Study Problems: A Minibinder and Its Helical Target

A single tryptophan lies in the site studied here, on a helix of the RiboL-PSP-HEPN domain-containing protein from Alphaproteobacteria (the sequence shown may be only one domain of it). The binder is a minibinder of 82 residues. Structures and verdicts alike are computed: they express how good an interface is predicted to look, and no experiment stands behind them.

Target sequence: MSDQPIIVAQLEYEGKELIHNDLISSAFNLKERIEKNMEKGERLGIGLDIMAAVTMTAFAFEAYLNFVGFKIIDDFEKYEREAGKKKRRRIMAALALKWDDEVRPFSTINRLISVRDAMAHGKPLYVKDEWEAVGTHNELEEQIRTYRKGIEERVTYDLLCEAYEDVEIIWRMMLKAGKIRYFDTLDGGSSGITFKSYA
Starting binder sequence: MDKEEIKKNIEKVVEILSEKMKEYAQEEDIEEVKNLLRSGASLEELDEYFLEVYEKSGPSWPIIIDAMDYLKKEYFKNLGKQ

Computed backbone of the complex, before any changes:
Amino acid sequence: MSDQPIIVAQLEYEGKELIHNDLISSAFNLKERIEKNMEKGERLGIGLDIMAAVTMTAFAFEAYLNFVGFKIIDDFEKYEREAGKKKRRRIMAALALKWDDEVRPFSTINRLISVRDAMAHGKPLYVKDEWEAVGTHNELEEQIRTYRKGIEERVTYDLLCEAYEDVEIIWRMMLKAGKIRYFDTLDGGSSGITFKSYA
Amino acid sequence: MDKEEIKKNIEKVVEILSEKMKEYAQEEDIEEVKNLLRSGASLEELDEYFLEVYEKSGPSWPIIIDAMDYLKKEYFKNLGKQ
Repeated sequence: MSDQPIIVAQLEYEGKELIHNDLISSAFNLKERIEKNMEKGERLGIGLDIMAAVTMTAFAFEAYLNFVGFKIIDDFEKYEREAGKKKRRRIMAALALKWDDEVRPFSTINRLISVRDAMAHGKPLYVKDEWEAVGTHNELEEQIRTYRKGIEERVTYDLLCEAYEDVEIIWRMMLKAGKIRYFDTLDGGSSGITFKSYA
Repeated sequence: MDKEEIKKNIEKVVEILSEKMKEYAQEEDIEEVKNLLRSGASLEELDEYFLEVYEKSGPSWPIIIDAMDYLKKEYFKNLGKQ
């Protein structure tokens, strides 16, 4: 038998769950895994990990916008479902930040979101192609195994690195402009157990 | 808690936090946070400091989150009622 008595109790929990930290941490962990595998020369699964990491980076950016919107804009719930660029412009205006689509870190976001949207639509791409190539059988098999068109050609390690870096730069810019406390960006809450009776 | 138990808890926090910060912060920054903790720094003082460290560290938000979470749970929760 347990050393502790069995009780009936009221359990209470109140907290905030801030998905943006989980999303950026997922992207970070995947990026580290990709880089370790690249250092070892391991190529299996890297393309899939890059797709996942880019996706998590895009989701993190949107979560950052939402967090900032809810933090600094009164009644932001009214606007949280706006089209993405309109919502972003509203938040940038509230922060008094200028957004220039032509230069980093902002230009990278357009590429990131475009790739995220293409993946989200998931349309089949039917490709027929033929070409002449010279190599060993193994070299030719590798060439055809790695042949890709469409979204997989656009989702690259270089994009991942630029997007991750630029998302973190914009996050930092938003925190400073909004005078948002770092400790306010963390999960938090309270809980309690109120005894009622022994079972 | 009495004053000696609080000091012991702070030194435990200082040790653990400084180890976490080695991944992204310079030794001088780590020494400054140790001094802040030992002086009983407020939430606002530590928040300002971590903003400065983040600006120096580049893309390190997930690593800094870990240190900030530890502080929130161990420093402020145990000392925030003082």

That tryptophan is the target's Trp171. Around it the site offers greasy surface (Ile24, Phe28, Leu175, Tyr182, Phe183, Leu186), basic residues (Arg172, Lys176, Arg181) and acidic ones (Glu32, Glu165, Glu168, Asp187). Each problem below changes the current lead, which at first is the starting binder. A mutant replaces the lead only if it ranks better.

1. Problem: Asp47 sits on the binder's third helix. The starting binder has no reliably modelled placement on the target, so its contacts cannot be stated. Does Asp47Glu improve complementarity at the interface with the target?
Solution: No, binding is predicted to worsen, and the current lead stays. The mutant has no reliable placement either. Glutamate keeps the negative charge but is longer, so the extra length may be what suits this position poorly.

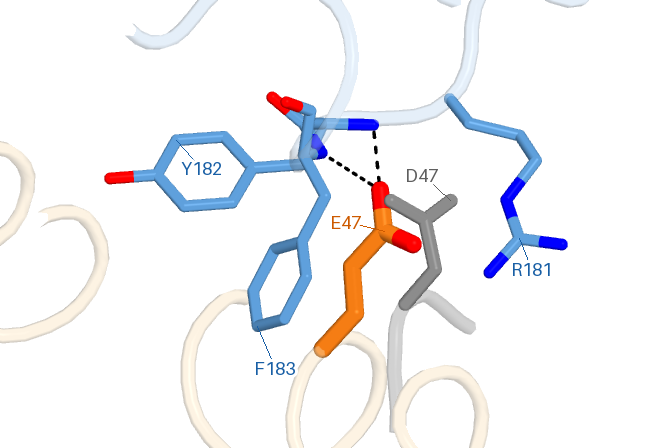
Close-up of Asp47Glu with the target's Arg181, Tyr182 and Phe183; the old side chain is gray, the new one orange and the target residues blue. Dashes in these pictures mark polar contacts in a single prediction; the text follows the consensus of the predictions, so the two can differ.

2. Problem: Trp61 opens the binder's fourth helix. Its partners in the starting binder are equally uncertain. Describe the change in predicted affinity resulting from Trp61Asp.
Solution: Predicted affinity falls, and the lead is unchanged. No contact can be read for Asp61. The mutation trades a large aromatic ring for a small charged group, which probably gives up greasy surface that this site could use.

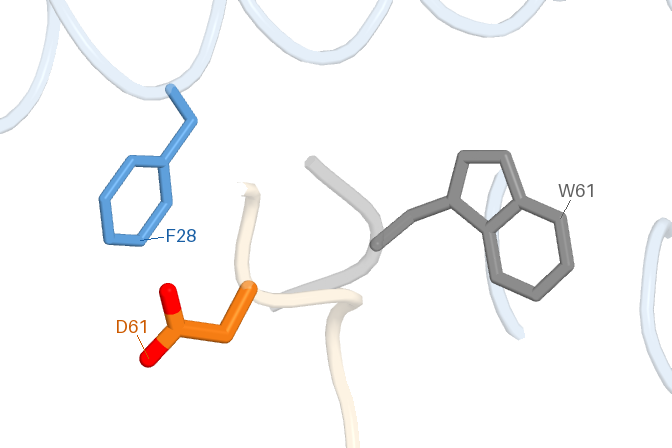
Close-up of Trp61Asp with the target's Phe28, the old binder laid onto the new pose.

3. Problem: Now the two mutations arrive together, on helices three and four, with the old contacts still unresolved. How would binding to the target shift if the binder took on Asp47Glu and Trp61Asp?
Solution: It would probably weaken, so the starting binder remains the lead. The double mutant's contacts are unresolved too. Each mutation also ranks worse alone, so the result is consistent with both being unfavorable, though it does not show how they combine.

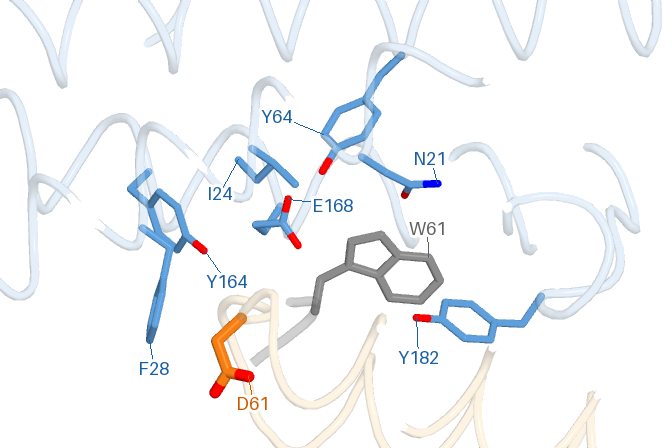
Close-up of Trp61Asp in the double mutant, with the target's Asn21, Ile24, Phe28, Tyr64, Tyr164, Glu168 and Tyr182.

4. Problem: Glu55 lies near the end of the third helix, and what it touches in the starting binder is unknown. Does Glu55Asn improve complementarity at the interface with the target?
Solution: No, binding is predicted to worsen, and the lead stays. The model gives no dependable contact for Asn55. Asparagine is polar but uncharged; with basic Arg172 and Lys176 in the target site, losing a negative charge may cost some attraction.

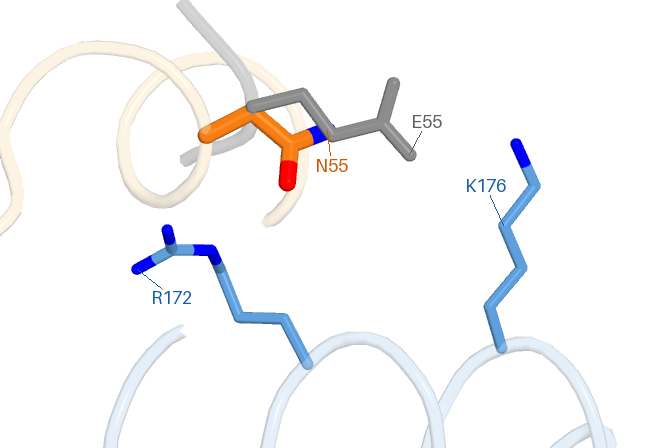
Close-up of Glu55Asn with the target's Arg172 and Lys176.

5. Problem: Leu43 and Leu46 are both on the third helix, again without readable contacts. Describe the change in predicted affinity resulting from Leu43Met together with Leu46Trp.
Solution: Predicted affinity falls, and the lead is retained. The new side chains have no settled partners. Both replacements are still largely nonpolar, so greasiness alone is evidently not enough. Tryptophan's bulk could be a problem, but the pair is not separated here.

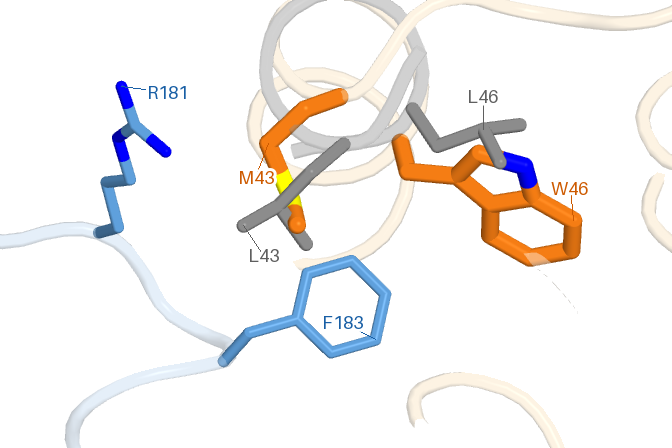
Close-up of Leu43Met and Leu46Trp with the target's Arg181 and Phe183.

6. Problem: Pro59 is in the loop before the fourth helix, and Lys73 is well along that helix. Neither has a known contact in the starting binder. How would binding to the target shift if the binder took on Pro59Ser and Lys73Glu?
Solution: It would probably strengthen. This mutant becomes the current lead, carrying both mutations forward. Ser59 now makes a marginal contact with the target's Glu168, while Glu73 has no lasting contact. These contacts do not explain the gain, and neither mutation can be credited separately.

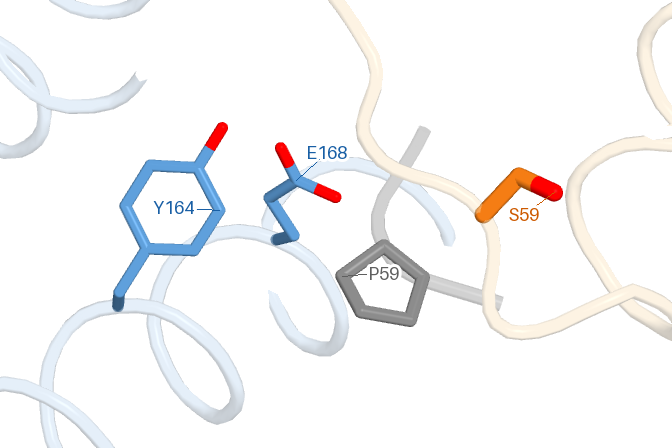
Close-up of Pro59Ser with the target's Tyr164 and Glu168.

7. Problem: The lead's contacts can now be read. Tyr54, on the third helix, hydrogen-bonds to the target's Glu168 and lies against Trp171 and Arg172. Does Tyr54Val improve complementarity at the interface with the target?
Solution: No, binding is predicted to worsen greatly, and the lead stays. The mutant loses its dependable placement, so Val54 has no contacts to report. Valine has neither the ring nor the hydroxyl, so it cannot replace the side-chain hydrogen bond to Glu168, a likely part of the loss.

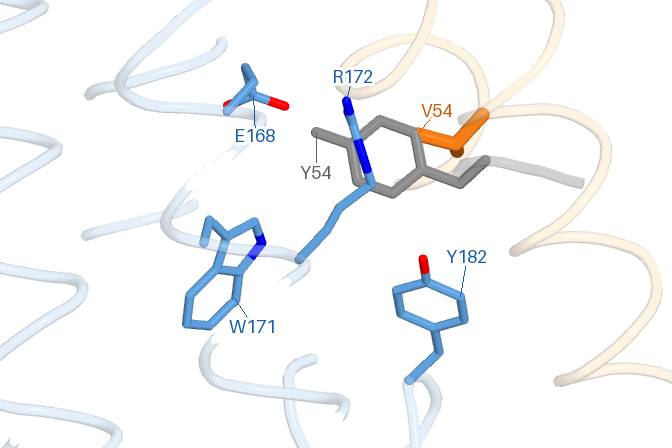
Close-up of Tyr54Val with the target's Glu168, Trp171, Arg172 and Tyr182.

8. Problem: In the lead, Asp47 rests against the target's Arg181, Tyr182 and Phe183 and hydrogen-bonds to the backbone of the last two. Ile65, on the fourth helix, packs against Asn21. Describe the change in predicted affinity resulting from Asp47Asn with Ile65Arg.
Solution: Predicted affinity falls sharply, and the lead is kept. Neither new side chain can be placed with confidence. One mutation removes a negative charge near Arg181 and the other puts a positive charge where a greasy side chain was. Either could hurt, and this mutant cannot say which does.

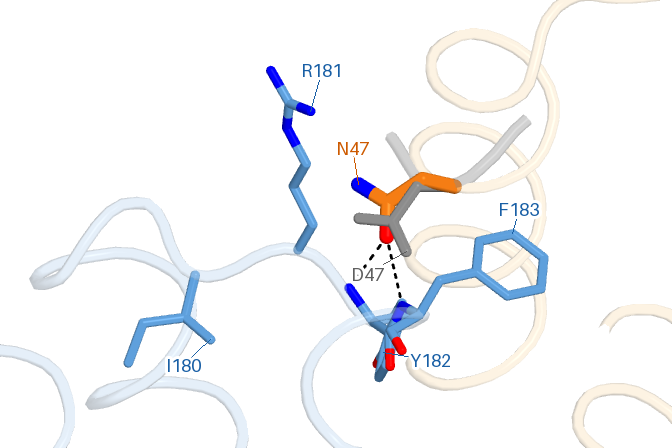
Close-up of Asp47Asn with the target's Ile180, Arg181, Tyr182 and Phe183.

9. Problem: Tyr54 returns, with its hydrogen bond to the target's Glu168 and its packing on Trp171 and Arg172. This time the replacement is long and flexible. How would binding to the target shift if the binder took on Tyr54Met?
Solution: It would probably weaken by a wide margin, leaving the lead in place. Met54 has no trustworthy contacts. Methionine restores more bulk than valine but still lacks the aromatic ring and hydroxyl, so size alone probably does not satisfy this position.

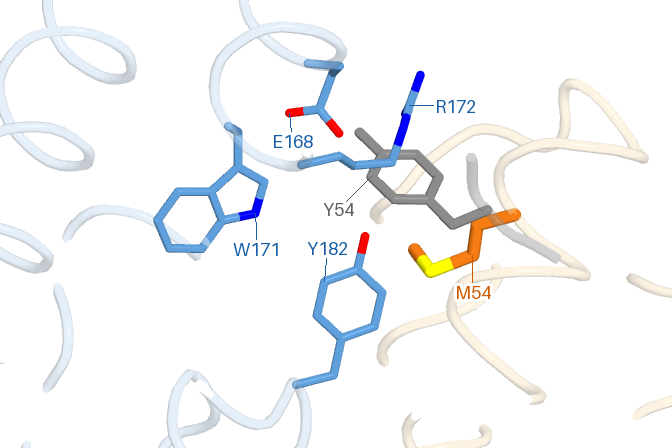
Close-up of Tyr54Met with the target's Glu168, Trp171, Arg172 and Tyr182.

10. Problem: The mutation from the first problem is retried on the present lead, where Asp47 touches the target's Arg181, Tyr182 and Phe183 and hydrogen-bonds to the backbone of Tyr182 and Phe183. Does Asp47Glu improve complementarity at the interface with the target?
Solution: No, binding is predicted to worsen, and the lead does not change. The modelled placement becomes unreliable, so no contacts replace the old ones. Since the charge is retained, the longer side chain is again the likely difficulty.

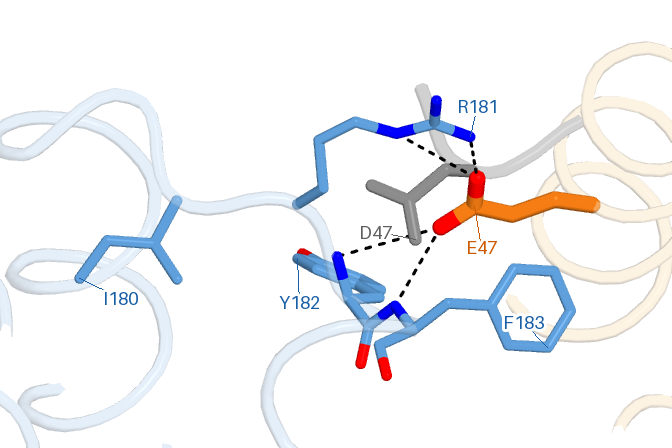
Close-up of Asp47Glu in the newer lead, with the target's Ile180, Arg181, Tyr182 and Phe183.

11. Problem: Asp47 has the same partners as before, and Met68, on the fourth helix, packs on the target's Tyr182 and Phe183. Describe the change in predicted affinity resulting from Asp47Ala plus Met68Leu.
Solution: Predicted affinity drops a long way, and the lead stands. No contacts can be assigned to Ala47 or Leu68. Alanine's side chain cannot hydrogen-bond to the target backbone as aspartate's does, which may matter, but the contribution of Met68Leu is not isolated.

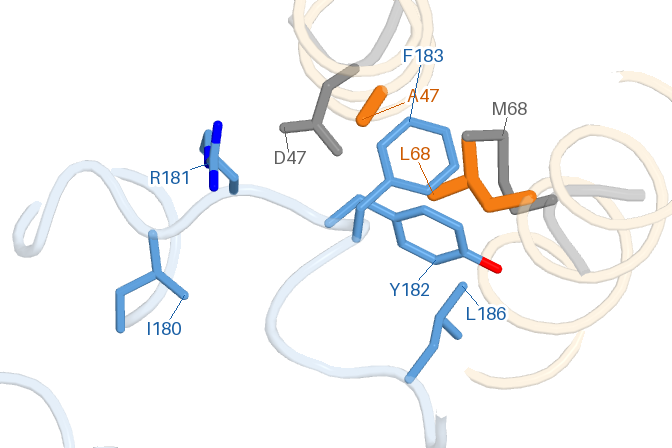
Close-up of Asp47Ala and Met68Leu with the target's Ile180, Arg181, Tyr182, Phe183 and Leu186, the variant laid onto the earlier design's pose.

12. Problem: Trp61 can now be seen at work. It hydrogen-bonds to the target's Asn21, its backbone hydrogen-bonds to Glu168, and it packs on Trp171, Leu175 and Tyr182. How would binding to the target shift if the binder took on Trp61Asp?
Solution: It would likely weaken severely, so the lead remains. Asp61 has no dependable contacts. A small acidic side chain cannot cover the greasy and aromatic surface that tryptophan covers, which is the probable reason.

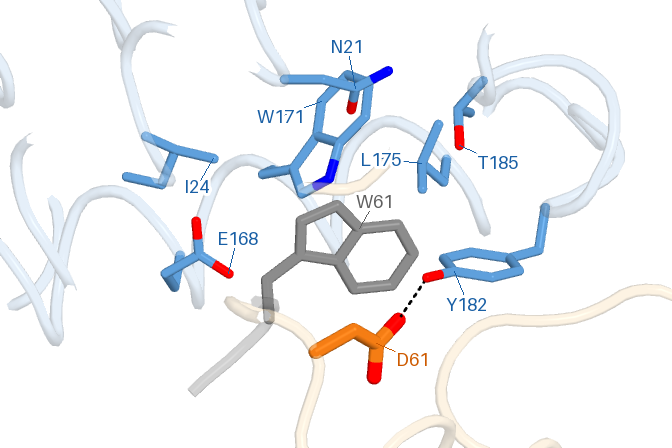
Close-up of Trp61Asp with the target's Asn21, Ile24, Glu168, Trp171, Leu175, Tyr182 and Thr185.

13. Problem: Glu44, on the third helix, forms a salt bridge with the target's Arg181. Pro62, on the fourth, packs on Ile24, Ser25 and Phe28. Does Glu44Tyr combined with Pro62Leu improve complementarity at the interface with the target?
Solution: No, binding is predicted to be far worse, and the lead stays. Neither replacement has a reliable position. Tyrosine is uncharged at ordinary pH and cannot keep the salt bridge, a plausible cost, but the effect of Pro62Leu is not separated from it.

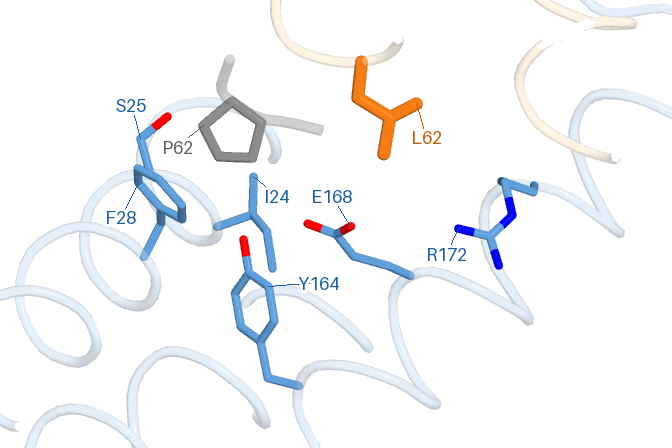
Close-up of Pro62Leu with the target's Ile24, Ser25, Phe28, Tyr164, Glu168 and Arg172, the variant laid onto the earlier design's pose.

14. Problem: Asp47 still contacts the target's Arg181 and hydrogen-bonds to the backbone of Tyr182 and Phe183. Asp69, on the fourth helix, only grazes Leu186. Describe the change in predicted affinity resulting from Asp47His and Asp69Glu.
Solution: Predicted affinity falls heavily, and the lead is kept. The contacts of His47 and Glu69 are both unresolved. Histidine is bulkier than aspartate and lacks its negative charge, a poor match beside Arg181, though the pair leaves each mutation's share uncertain.

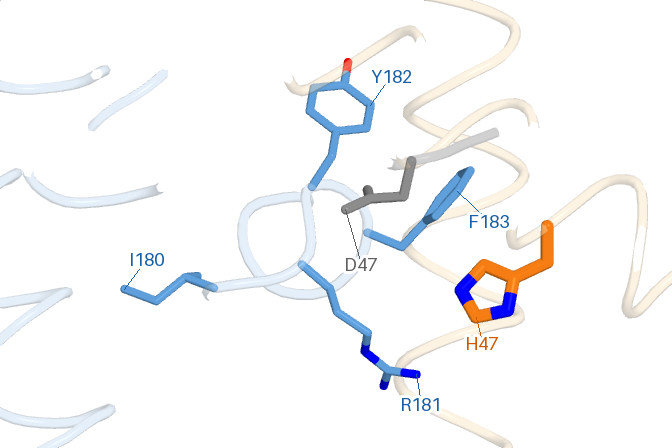
Close-up of Asp47His with the target's Ile180, Arg181, Tyr182 and Phe183, the variant laid onto the earlier design's pose.

15. Problem: Leu51, in the middle of the third helix, has no lasting contact with the target in the lead. How would binding to the target shift if the binder took on Leu51Val?
Solution: It would probably strengthen greatly, and this mutant becomes the current lead, adding Val51 to Ser59 and Glu73. Val51 packs on the target's Tyr182. Elsewhere, the binder's Tyr24 gains a hydrogen bond to Glu32, Phe50 packs on Phe183 and Ser59 on Tyr164. In exchange, Glu55 loses a salt bridge with Lys176, and Ser60 loses its packing on Phe28 and Tyr164. The smaller valine may let the surfaces settle together better.

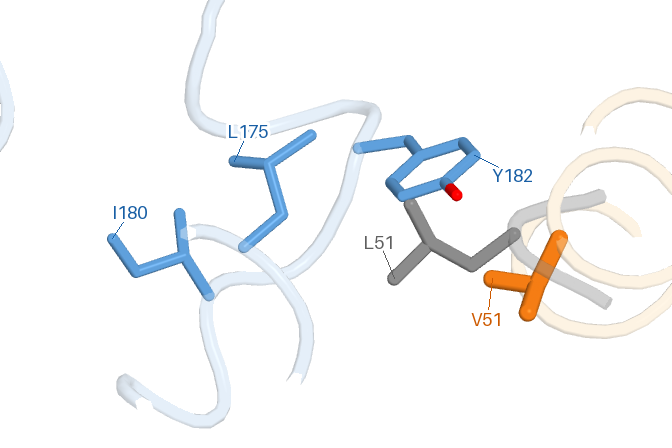
Close-up of Leu51Val with the target's Leu175, Ile180 and Tyr182.

16. Problem: Phe50, beside the newly changed position on the third helix, packs on the target's Phe183. Does Phe50Tyr improve complementarity at the interface with the target?
Solution: No, binding is predicted to worsen greatly, and the lead holds. The mutant's placement is no longer dependable. Tyrosine keeps the ring but adds a polar hydroxyl, which may be unwelcome against a greasy phenylalanine.

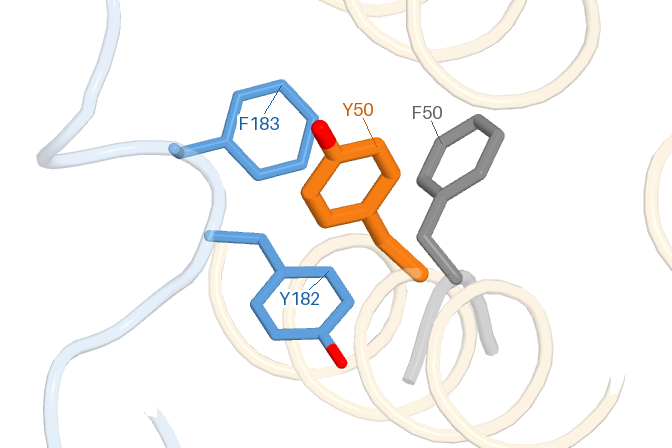
Close-up of Phe50Tyr with the target's Tyr182 and Phe183, the variant laid onto the earlier design's pose.

17. Problem: In the lead, Asp47 packs on the target's Arg181, Tyr182 and Phe183 and hydrogen-bonds to the backbone of the latter two, while Phe50 packs on Phe183. Describe the change in predicted affinity resulting from Asp47Glu with Phe50Met.
Solution: Predicted affinity falls by a large amount, and the lead stays. Glu47 gains a salt bridge with Arg181 and keeps the backbone hydrogen bonds, but no longer packs on Tyr182. Met50 has no steady contact. Ser60 gains packing on Phe28 and hydrogen bonds to Tyr164 and Glu168; Tyr24 loses its bond to Glu32, Leu46 its packing on Phe183, and Tyr54 its bond to the backbone of Glu168. Lost packing around Phe183 may outweigh the new polar contacts, but the two mutations are not separated.

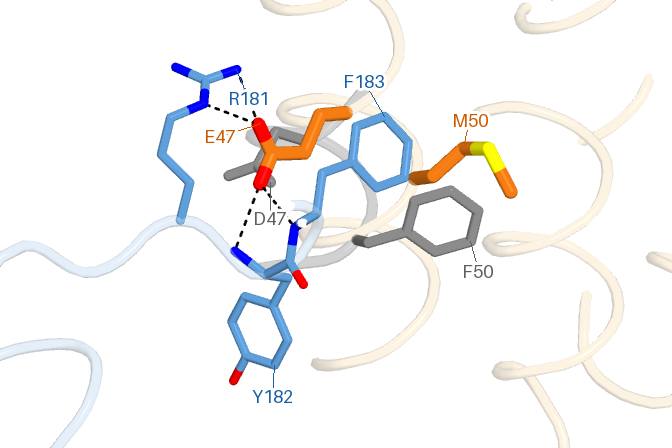
Close-up of Asp47Glu and Phe50Met with the target's Arg181, Tyr182 and Phe183.

18. Problem: Phe76, toward the end of the fourth helix, also packs on the target's Phe183. How would binding to the target shift if the binder took on Phe76Lys?
Solution: It would likely weaken markedly, and the lead is unchanged. Lys76 has no reliable contacts. Replacing an aromatic ring with a charged, flexible chain probably forfeits the greasy contact with Phe183.

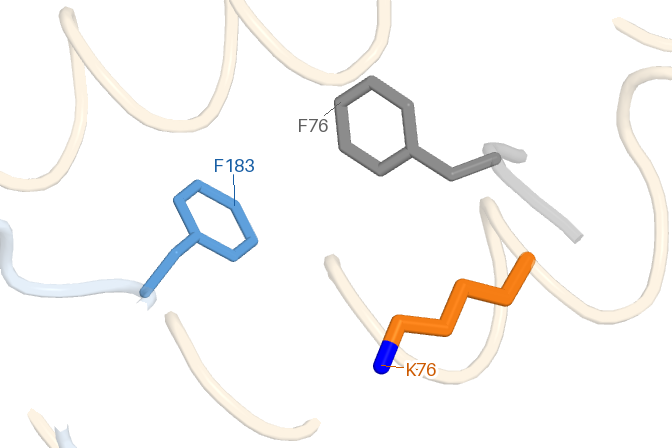
Close-up of Phe76Lys with the target's Phe183, the variant laid onto the earlier design's pose.

The overall best is therefore the starting binder with Pro59Ser, Lys73Glu and Leu51Val. It ranks far better than the start, and its interface is modelled with confidence.

Final binder sequence: MDKEEIKKNIEKVVEILSEKMKEYAQEEDIEEVKNLLRSGASLEELDEYFVEVYEKSGSSWPIIIDAMDYLKEEYFKNLGKQ

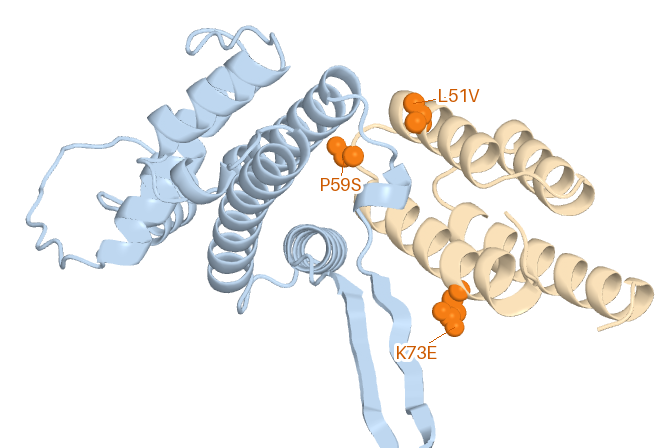
The whole final complex, with the target pale blue, the binder pale orange and the side chains that differ from the start shown as orange spheres.

What does this target want from a binder? The predictions favor a greasy, aromatic core framed by a few well-placed polar groups. Position 61 favors tryptophan against the target's Trp171, Leu175 and Tyr182; aspartate ranks worse there in both leads tested. Position 54 favors tyrosine, whose ring and hydroxyl serve Arg172, Tyr182 and Glu168 in the final model; valine and methionine both fall far short. Positions 50 and 76 favor phenylalanine against Phe183. Tyrosine at 50 and lysine at 76 each rank far worse alone, while methionine at 50 is tested only alongside Glu47. Position 51 favors compact valine over leucine, facing Tyr182.

Position 47 favors a short acidic side chain that reaches the backbone of Tyr182 and Phe183 beside Arg181. Glutamate ranks worse even alone; asparagine, alanine and histidine are tried only with partners, so their own costs are less certain. The same caution covers Glu44, which pairs with Arg181, and Pro62, which packs on Ile24, Ser25 and Phe28, as well as Leu43, Leu46, Ile65, Met68 and Asp69. Keeping them is the safer choice, not a proven need. The value of Ser59 and Glu73 is likewise known only for the pair.

What to avoid, on these predictions, is placing charge or extra polarity against the greasy surface around Trp171 and Phe183, or assuming that a similar side chain will do: Asp47Glu and Phe50Tyr are both small changes, and both rank worse.